# Antibody variants against a Bacillaceae sulfurtransferase

The target was a sulfurtransferase from Bacillaceae: MFIYTVSAIGAGLLYMLYKRYVPVLGVPCREDFSDQLDSNDILLDIRDYNVASKNPINGSYSIPAAYLLRYMEEIPGKQVHIVASDRLEKNWAIRVLRKKGYRVIGYSLAGCGCQ

The starting antibody Fv, numbered sequentially along each chain, was: VH: EVQLVESGGGLVQPGGSLRLSCAASGFSISGYVMNWVRQAPGKGLEWVGEIMNIAYKDTTHYAESVKGRFTISRDDSKNSLYLQMNSLKTEDTAVYYCARRKPFGSESDNPEELEDPWGQGTTVTVSS VL: DIVMTQTPLSLSVTPGQPASISCKSSQSLLFYNGRNALNWVLQKPGQSPQRLIYEASNRDSGVPDRFSGSGSGTDFTLKISRVEAEDVGVYYCMQWLGPPTFGQGTKLEIK

Modelled complex:
């Protein structure tokens, strides 16, 4: 019966897409993040060094996503808004930060906004 | 030709101090994260610590075994890396190597891991 | 810290025969873009360490293709398809996802 084979292939494709684009519930996208931050919130730029150096963000604390596990204890606060290049980078960073007790209050995508 | 040359090793008593140097040639350390790695006699490799480049404000990180006793510094104008070792213990006896890596996010096919060549090492012996 | 465990700690291999070294990490080294933060390093007798494999499976420049790395996440393997006399030394796996840590080393000897 082909219907079970087609359903299994479809489920496999959905699982691969879910793993690739795992959404992080409860973290809103904010394009105008300067209005959302208070004095205790950290603007965390997790973009690659090359990207961040060419388009720096004033007032940000910069730790590329690859270095988060190594250096996140240096973040001068536990409540962060992250700026990322894409959704894969953002999703991974949110998972890593939350696992270590950080509160991620929002994110921004520098290249393509919230869409 | 890229070279790293460590110096300043020697014999020191427990509780003493020693300062190691790493002189770089063939490249500028200003663009690199610089590292110290050590190897006790007959033992494996142990990362000691690192000093980031200027883009990361020269921050330092240390292995737990040396934290509070060792200080890494750099002098980009002299193309040199330093390791100040205080309150030395017998377990600090080792050959000390310096090595470089690029920060993550460079457009290189080579990763941001410790790059060849390492230095030849300088020997520190902590003994009564 | 991420603990790296190598097995075996010692290998004695007849020239021309294969060798295999296992490295296991206490947590996943897989980064979100499919890269693994794991290198293999060789220290030949009387020499400074040198990198062989970066990101689990990529040979460094000048490394013979008889060396291959494989694995992902927590389990990694270095294979030498035909061991030669120049391959003697101590092999270490190293992770760079957190503060760098090395495996205990695997000493490779001929015979």

All structures came from modelling, and the effects on binding were predicted from those models rather than measured.

Round 1. Light leucine 30 went to valine, tyrosine 32 to arginine and tryptophan 96 to glycine. Light Leu30 had grazed target Trp92, light Tyr32 had lain against target Leu88, Glu89 and Trp92 while hydrogen-bonding to Glu89, and light Trp96 had made a backbone hydrogen bond to target Arg70. Computed binding went down, and the start remained the baseline. The variant could not be placed reliably, so the cause was unclear.

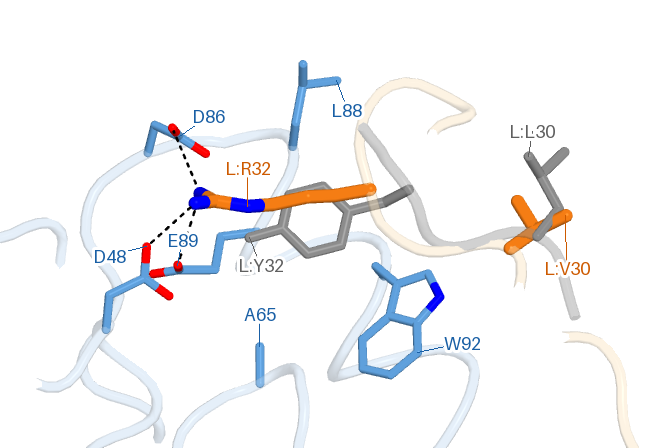
Light tyrosine 32 to arginine and leucine 30 to valine, old side chains gray and new orange, with target Asp48, Ala65, Asp86, Leu88, Glu89 and Trp92 in blue. Each close-up shows one of several predicted models, with close polar atoms joined by dashes; the text goes by what most predictions agree on, which may be fewer bonds.

Round 2. Heavy serine 106, which had no stable partner, went to histidine, and light glycine 98, whose backbone bonded to target Arg70, to tryptophan. The pair was predicted to be neutral and was not kept. Heavy His106 hydrogen-bonded to target Asn50 and light Trp98 reached target Leu69, but these extra contacts brought no evident gain.

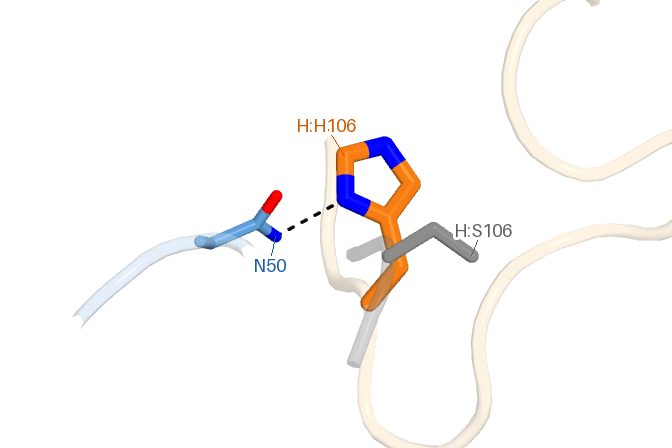
Heavy serine 106 to histidine, with target Asn50.

Round 3. Heavy glycine 105, which had brushed target Asp48 and Asn50, went to proline, and the unengaged heavy serine 106 to glycine. The modelled interaction got weaker. No dependable structure emerged, leaving altered loop flexibility as only a guess.

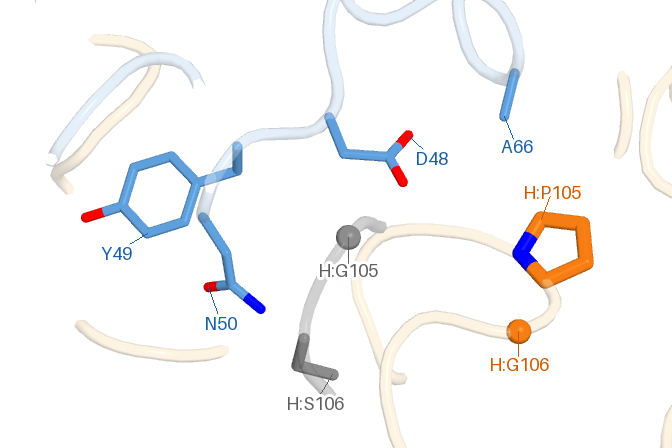
Heavy glycine 105 to proline and serine 106 to glycine, overlaid on the earlier pose, with target Asp48, Tyr49, Asn50 and Ala66.

Round 4. Heavy asparagine 53, without a lasting contact, went to tyrosine, and light glycine 98, backbone-bonded to target Arg70, to aspartate. Computed binding went up, making this the baseline. The antibody shifted: heavy Tyr53 only grazed target Ser62, but heavy Val33, Met52 and Ile54 gained packing against target Tyr67, Tyr49 and Ile63, respectively. Light Asp98 kept the backbone bond. The new seating probably mattered, though neither mutation could be credited alone.

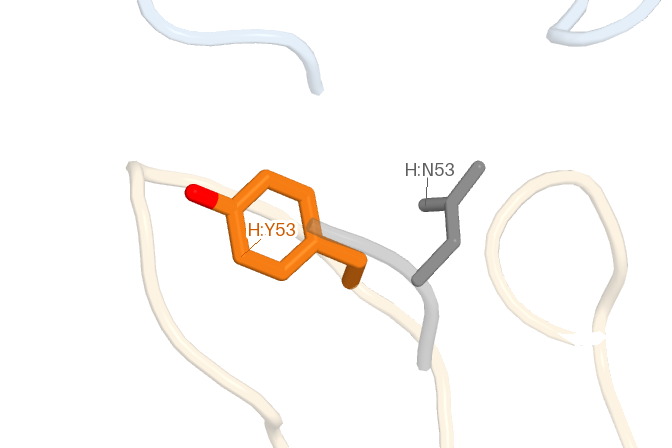
Heavy asparagine 53 to tyrosine, with the old binder overlaid on the new pose.

Round 5. Light proline 99, in faint contact with target Arg70, went to leucine. This was predicted to be strongly deleterious. The complex could not be modelled with confidence; perhaps the proline ring had held its loop in shape.

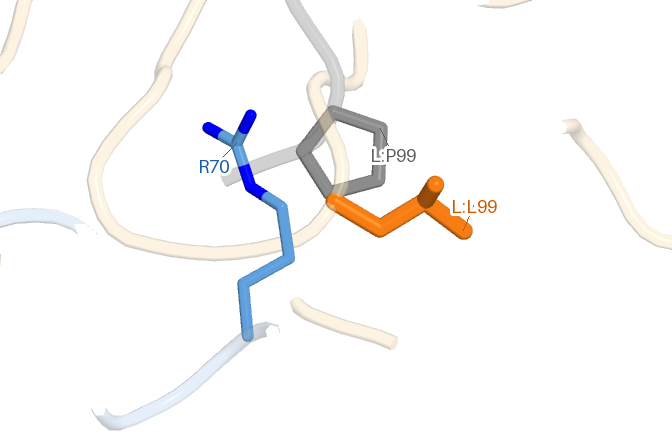
Light proline 99 to leucine, with target Arg70.

Round 6. Heavy alanine 55 went to glycine, arginine 101 to glutamate and phenylalanine 104 to isoleucine, with light aspartate 98 to tyrosine. In that order, the old residues had touched target Tyr61; bonded to target Tyr67 near the like-charged Arg70; contacted target Asp48 and Ala66; and backbone-bonded to target Arg70. The modelled interaction got stronger, and all four were carried forward. Heavy Gly55 bonded backbone to backbone with target Ser62, and heavy Glu101 kept the Tyr67 bond while forming a salt bridge with target Arg70. Heavy Ile104 rested on target Ala66, and light Tyr98 on target Leu69. Closer backbone approach and complementary charge were both plausible contributors.

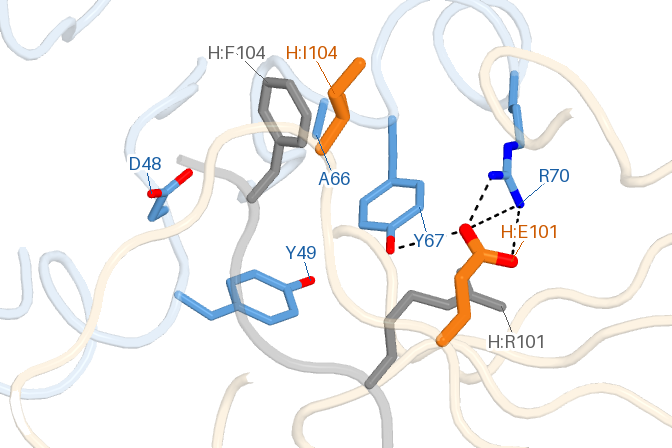
Heavy arginine 101 to glutamate and phenylalanine 104 to isoleucine, with target Asp48, Tyr49, Ala66, Tyr67 and Arg70.

Round 7. Heavy glutamate 101, partner of target Tyr67 and Arg70, went to aspartate, and light phenylalanine 31, against target Ala65, Ala66 and Trp92, to tyrosine. Computed binding fell. Heavy Asp101 lost both the hydrogen bond and the salt bridge, probably for lack of reach, while light Tyr31 lost target Ala65.

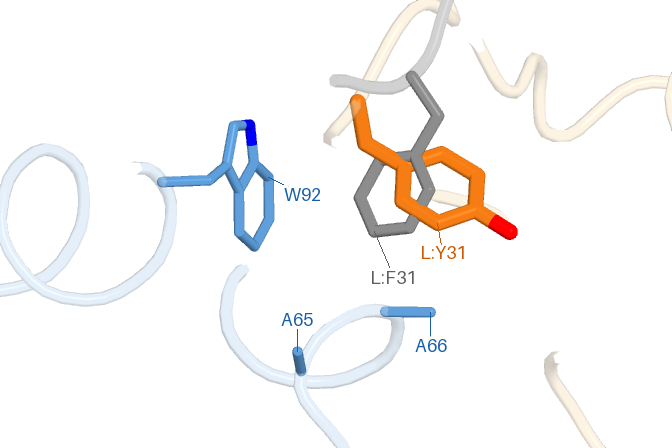
Light phenylalanine 31 to tyrosine, with target Ala65, Ala66 and Trp92.

Round 8. Heavy glutamate 113, which had skimmed target Asn50, went to aspartate, and light tyrosine 98, resting on target Leu69, to aspartate. Together they were predicted to be harmful. Heavy Asp113 had no regular partner. Light Asp98 bonded through its backbone to target Arg70, but neither it nor light Leu97 covered target Leu69, suggesting a cost in hydrophobic packing.

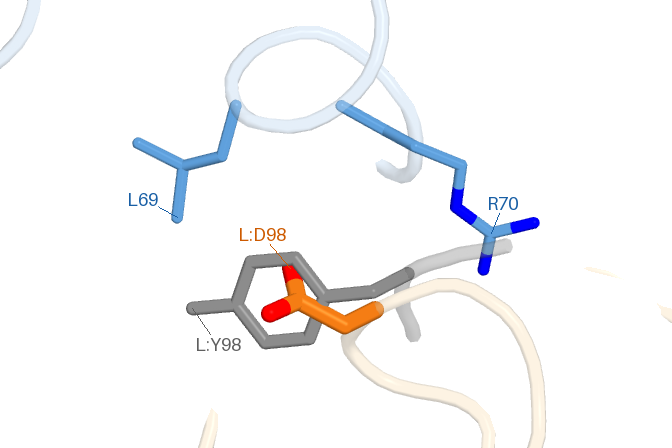
Light tyrosine 98 to aspartate, with target Leu69 and Arg70.

Round 9. Light tyrosine 98, on target Leu69, went to leucine. The modelled interaction weakened. Leucine still met Leu69, but heavy Pro103 lost target Tyr67 and light Phe31 lost target Ala65. Hydrophobic contact alone apparently could not replace tyrosine in this baseline.

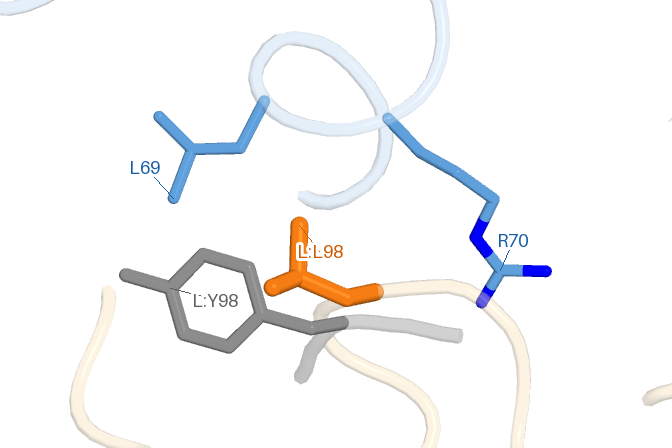
Light tyrosine 98 to leucine, with target Leu69 and Arg70.

Round 10. Heavy tyrosine 53 went to threonine, glycine 55 to aspartate and tyrosine 56 to methionine, with light proline 100 to arginine. The first two had made backbone bonds to target Tyr49 and Ser62, respectively; heavy Tyr56 had brushed target Gly59 through Tyr61, and light Pro100 target Arg70. Computed binding dropped sharply. The antibody moved, both backbone bonds disappeared, and heavy Met56 settled on target Pro64 and Tyr67. The lost bonds likely hurt, as might light Arg100's positive charge beside target Arg70.

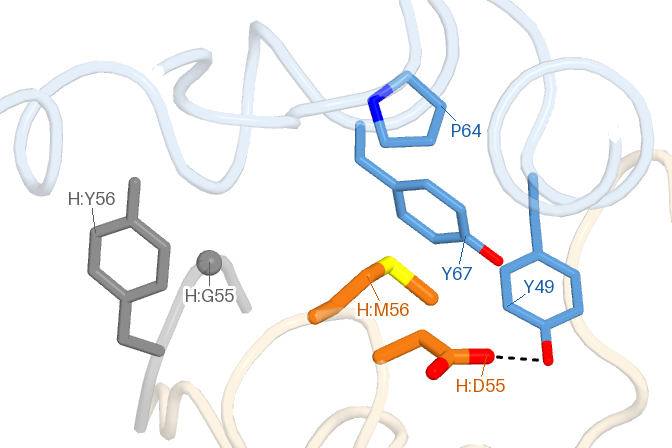
Heavy tyrosine 56 to methionine and glycine 55 to aspartate, the old binder overlaid on the new pose, with target Tyr49, Pro64 and Tyr67.

Round 11. Heavy serine 30 went to arginine, glutamate 101 to arginine and glutamate 113 to aspartate. The first had lacked a partner, the second had held target Tyr67 and Arg70, and the third had grazed target Asn50. The modelled interaction got much weaker. Heavy Arg30 scarcely reached target Tyr49, and heavy Asp113 held nothing. Heavy Arg101 lost the Tyr67 bond and replaced the salt bridge with like charges, a likely penalty.

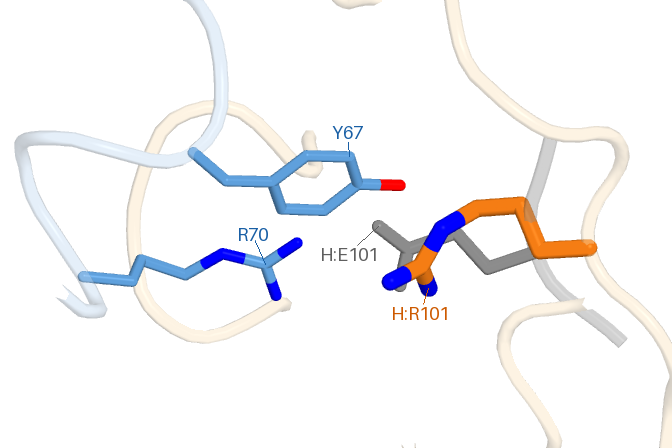
Heavy glutamate 101 to arginine, with target Tyr67 and Arg70.

Round 12. Heavy valine 33 went to aspartate, heavy lysine 102 to asparagine and light tyrosine 32 to aspartate. Both heavy residues had touched target Tyr67, the lysine faintly, while the tyrosine had covered target Leu88, Glu89 and Trp92. The set was predicted to be deleterious. Heavy Asp33 gained a salt bridge to target Arg70, but light Asp32 gave up most of the aromatic packing and put negative charge beside target Glu89, which probably outweighed it.

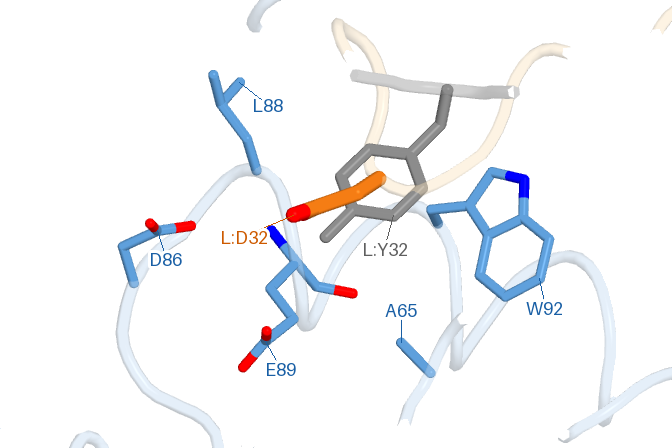
Light tyrosine 32 to aspartate, with target Ala65, Asp86, Leu88, Glu89 and Trp92.

Round 13. The unengaged heavy serine 30 went to arginine; heavy glutamate 101, holding target Tyr67 and Arg70, to arginine; and light tyrosine 98, on target Leu69, to aspartate. Computed binding rose, giving a new baseline. Neither arginine made a lasting contact, and light Asp98 only skimmed target Arg70. Elsewhere, heavy Val33, Tyr53 and Tyr56 gained packing against target Tyr49, Ser62 and Ser60, respectively. Each mutation had appeared in a losing variant, but here heavy Arg101 no longer crowded target Arg70, so the combination may have allowed a better arrangement.

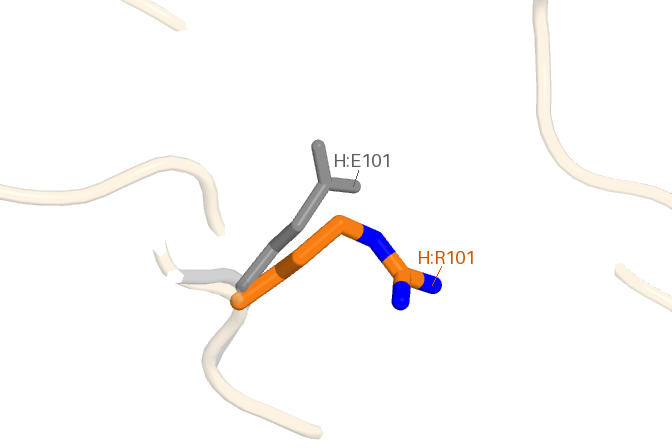
Heavy glutamate 101 to arginine, with the old binder overlaid on the new pose.

Round 14. Heavy glutamate 113, by now salt-bridged to target Lys54, went to aspartate. The mutation was predicted to be beneficial and joined the baseline. Heavy Asp113 nestled against target Asn50 with a hydrogen bond, while heavy Arg101 bonded to target Tyr67 and heavy Ile104 to target Asp48. The shorter acid seemed to suit this particular arrangement, having found no partner in rounds 8 and 11.

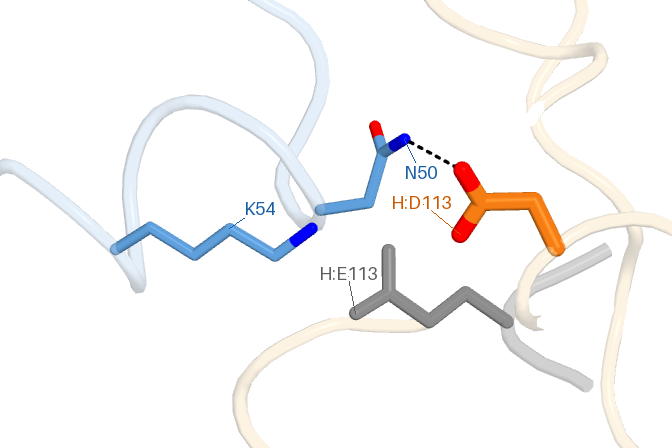
Heavy glutamate 113 to aspartate, with target Asn50 and Lys54.

Round 15. Heavy tyrosine 53, packed against target Tyr49 and Ser62 and backbone-bonded to the former, went to tryptophan. Computed binding went down steeply. The bond survived, but that packing vanished, as did backbone bonds from heavy Gly31 to target Asn50 and heavy Ile104 to target Asp48. The larger ring probably did not fit.

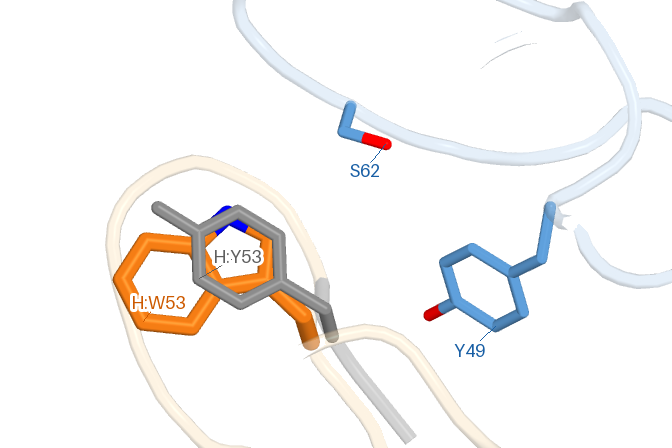
Heavy tyrosine 53 to tryptophan, with target Tyr49 and Ser62.

Round 16. The same heavy tyrosine 53, against target Tyr49 and Ser62, went to phenylalanine. This was predicted to be harmless, with no gain, and the baseline stood. Heavy Phe53 kept the backbone bond and the Ser62 contact, suggesting that the hydroxyl mattered little.

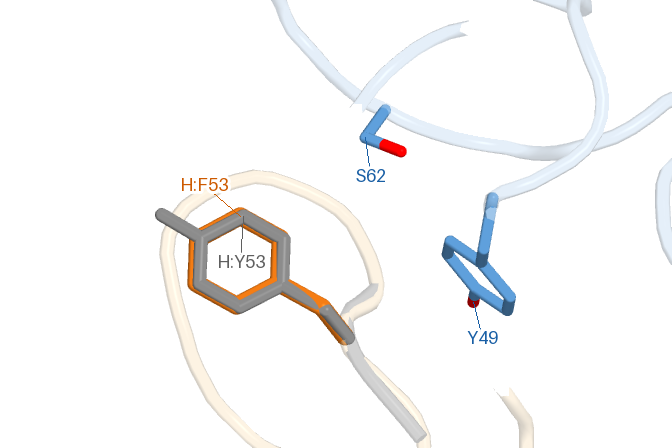
Heavy tyrosine 53 to phenylalanine, with target Tyr49 and Ser62.

Round 17. Heavy tyrosine 32, on target Asn50, went to isoleucine; heavy tyrosine 53, on target Tyr49 and Ser62, to phenylalanine; and heavy proline 103, on target Asp48 and Asn50, to glutamine. The modelled interaction got weaker. Heavy Gln103 reached target Asp48, Tyr49 and Tyr67, but both it and heavy Ile32 left target Asn50, and heavy Gly31 lost its bond there. Since phenylalanine alone had been neutral, the other two mutations were the likelier cause.

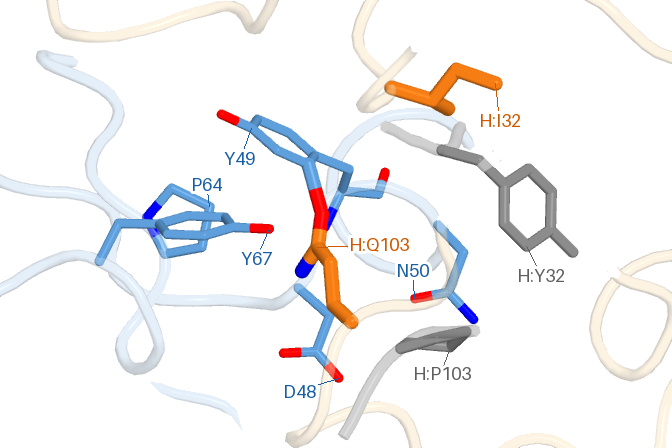
Heavy proline 103 to glutamine and tyrosine 32 to isoleucine, with target Asp48, Tyr49, Asn50, Pro64 and Tyr67.

The best design was that of round 14, with far stronger predicted binding than the start: VH: EVQLVESGGGLVQPGGSLRLSCAASGFSIRGYVMNWVRQAPGKGLEWVGEIMYIGYKDTTHYAESVKGRFTISRDDSKNSLYLQMNSLKTEDTAVYYCARRKPIGSESDNPEDLEDPWGQGTTVTVSS VL: DIVMTQTPLSLSVTPGQPASISCKSSQSLLFYNGRNALNWVLQKPGQSPQRLIYEASNRDSGVPDRFSGSGSGTDFTLKISRVEAEDVGVYYCMQWLDPPTFGQGTKLEIK

It carried heavy Arg30, Tyr53, Gly55, Ile104 and Asp113, plus light Asp98, and its interface was modelled with confidence.

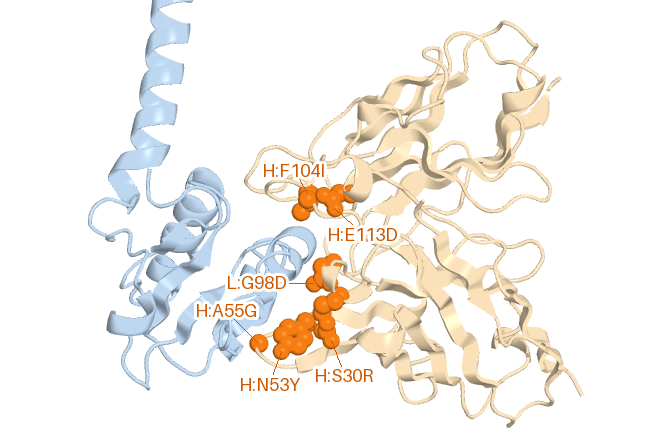
The final complex, target pale blue and binder pale orange, with side chains that differ from the start as orange spheres.

The predictions favored aromatic rings in two places: light Phe31 and Tyr32 over target Ala65, Ala66, Leu88 and Trp92, and tyrosine or phenylalanine at heavy 53, beside target Tyr49 and Ser62. Hydrophobic heavy Val33 and Met52 covered target Tyr49 and Tyr67. Backbone hydrogen bonds tied heavy Gly31 to target Asn50, heavy Gly55 to target Ser62, and heavy Ile104 and Gly105 to target Asp48. Acids completed the final interface, with heavy Asp113 at target Asn50, heavy Glu112 at target Lys54 and light Asp98 at target Arg70.

The predictions argued against tryptophan at heavy 53 and leucine at light 99 and, less directly, against positive charge close to target Arg70 or negative charge beside target Glu89. Their preferences at heavy 101, heavy 113 and light 98 appeared to depend on one another, which favored choosing those residues together.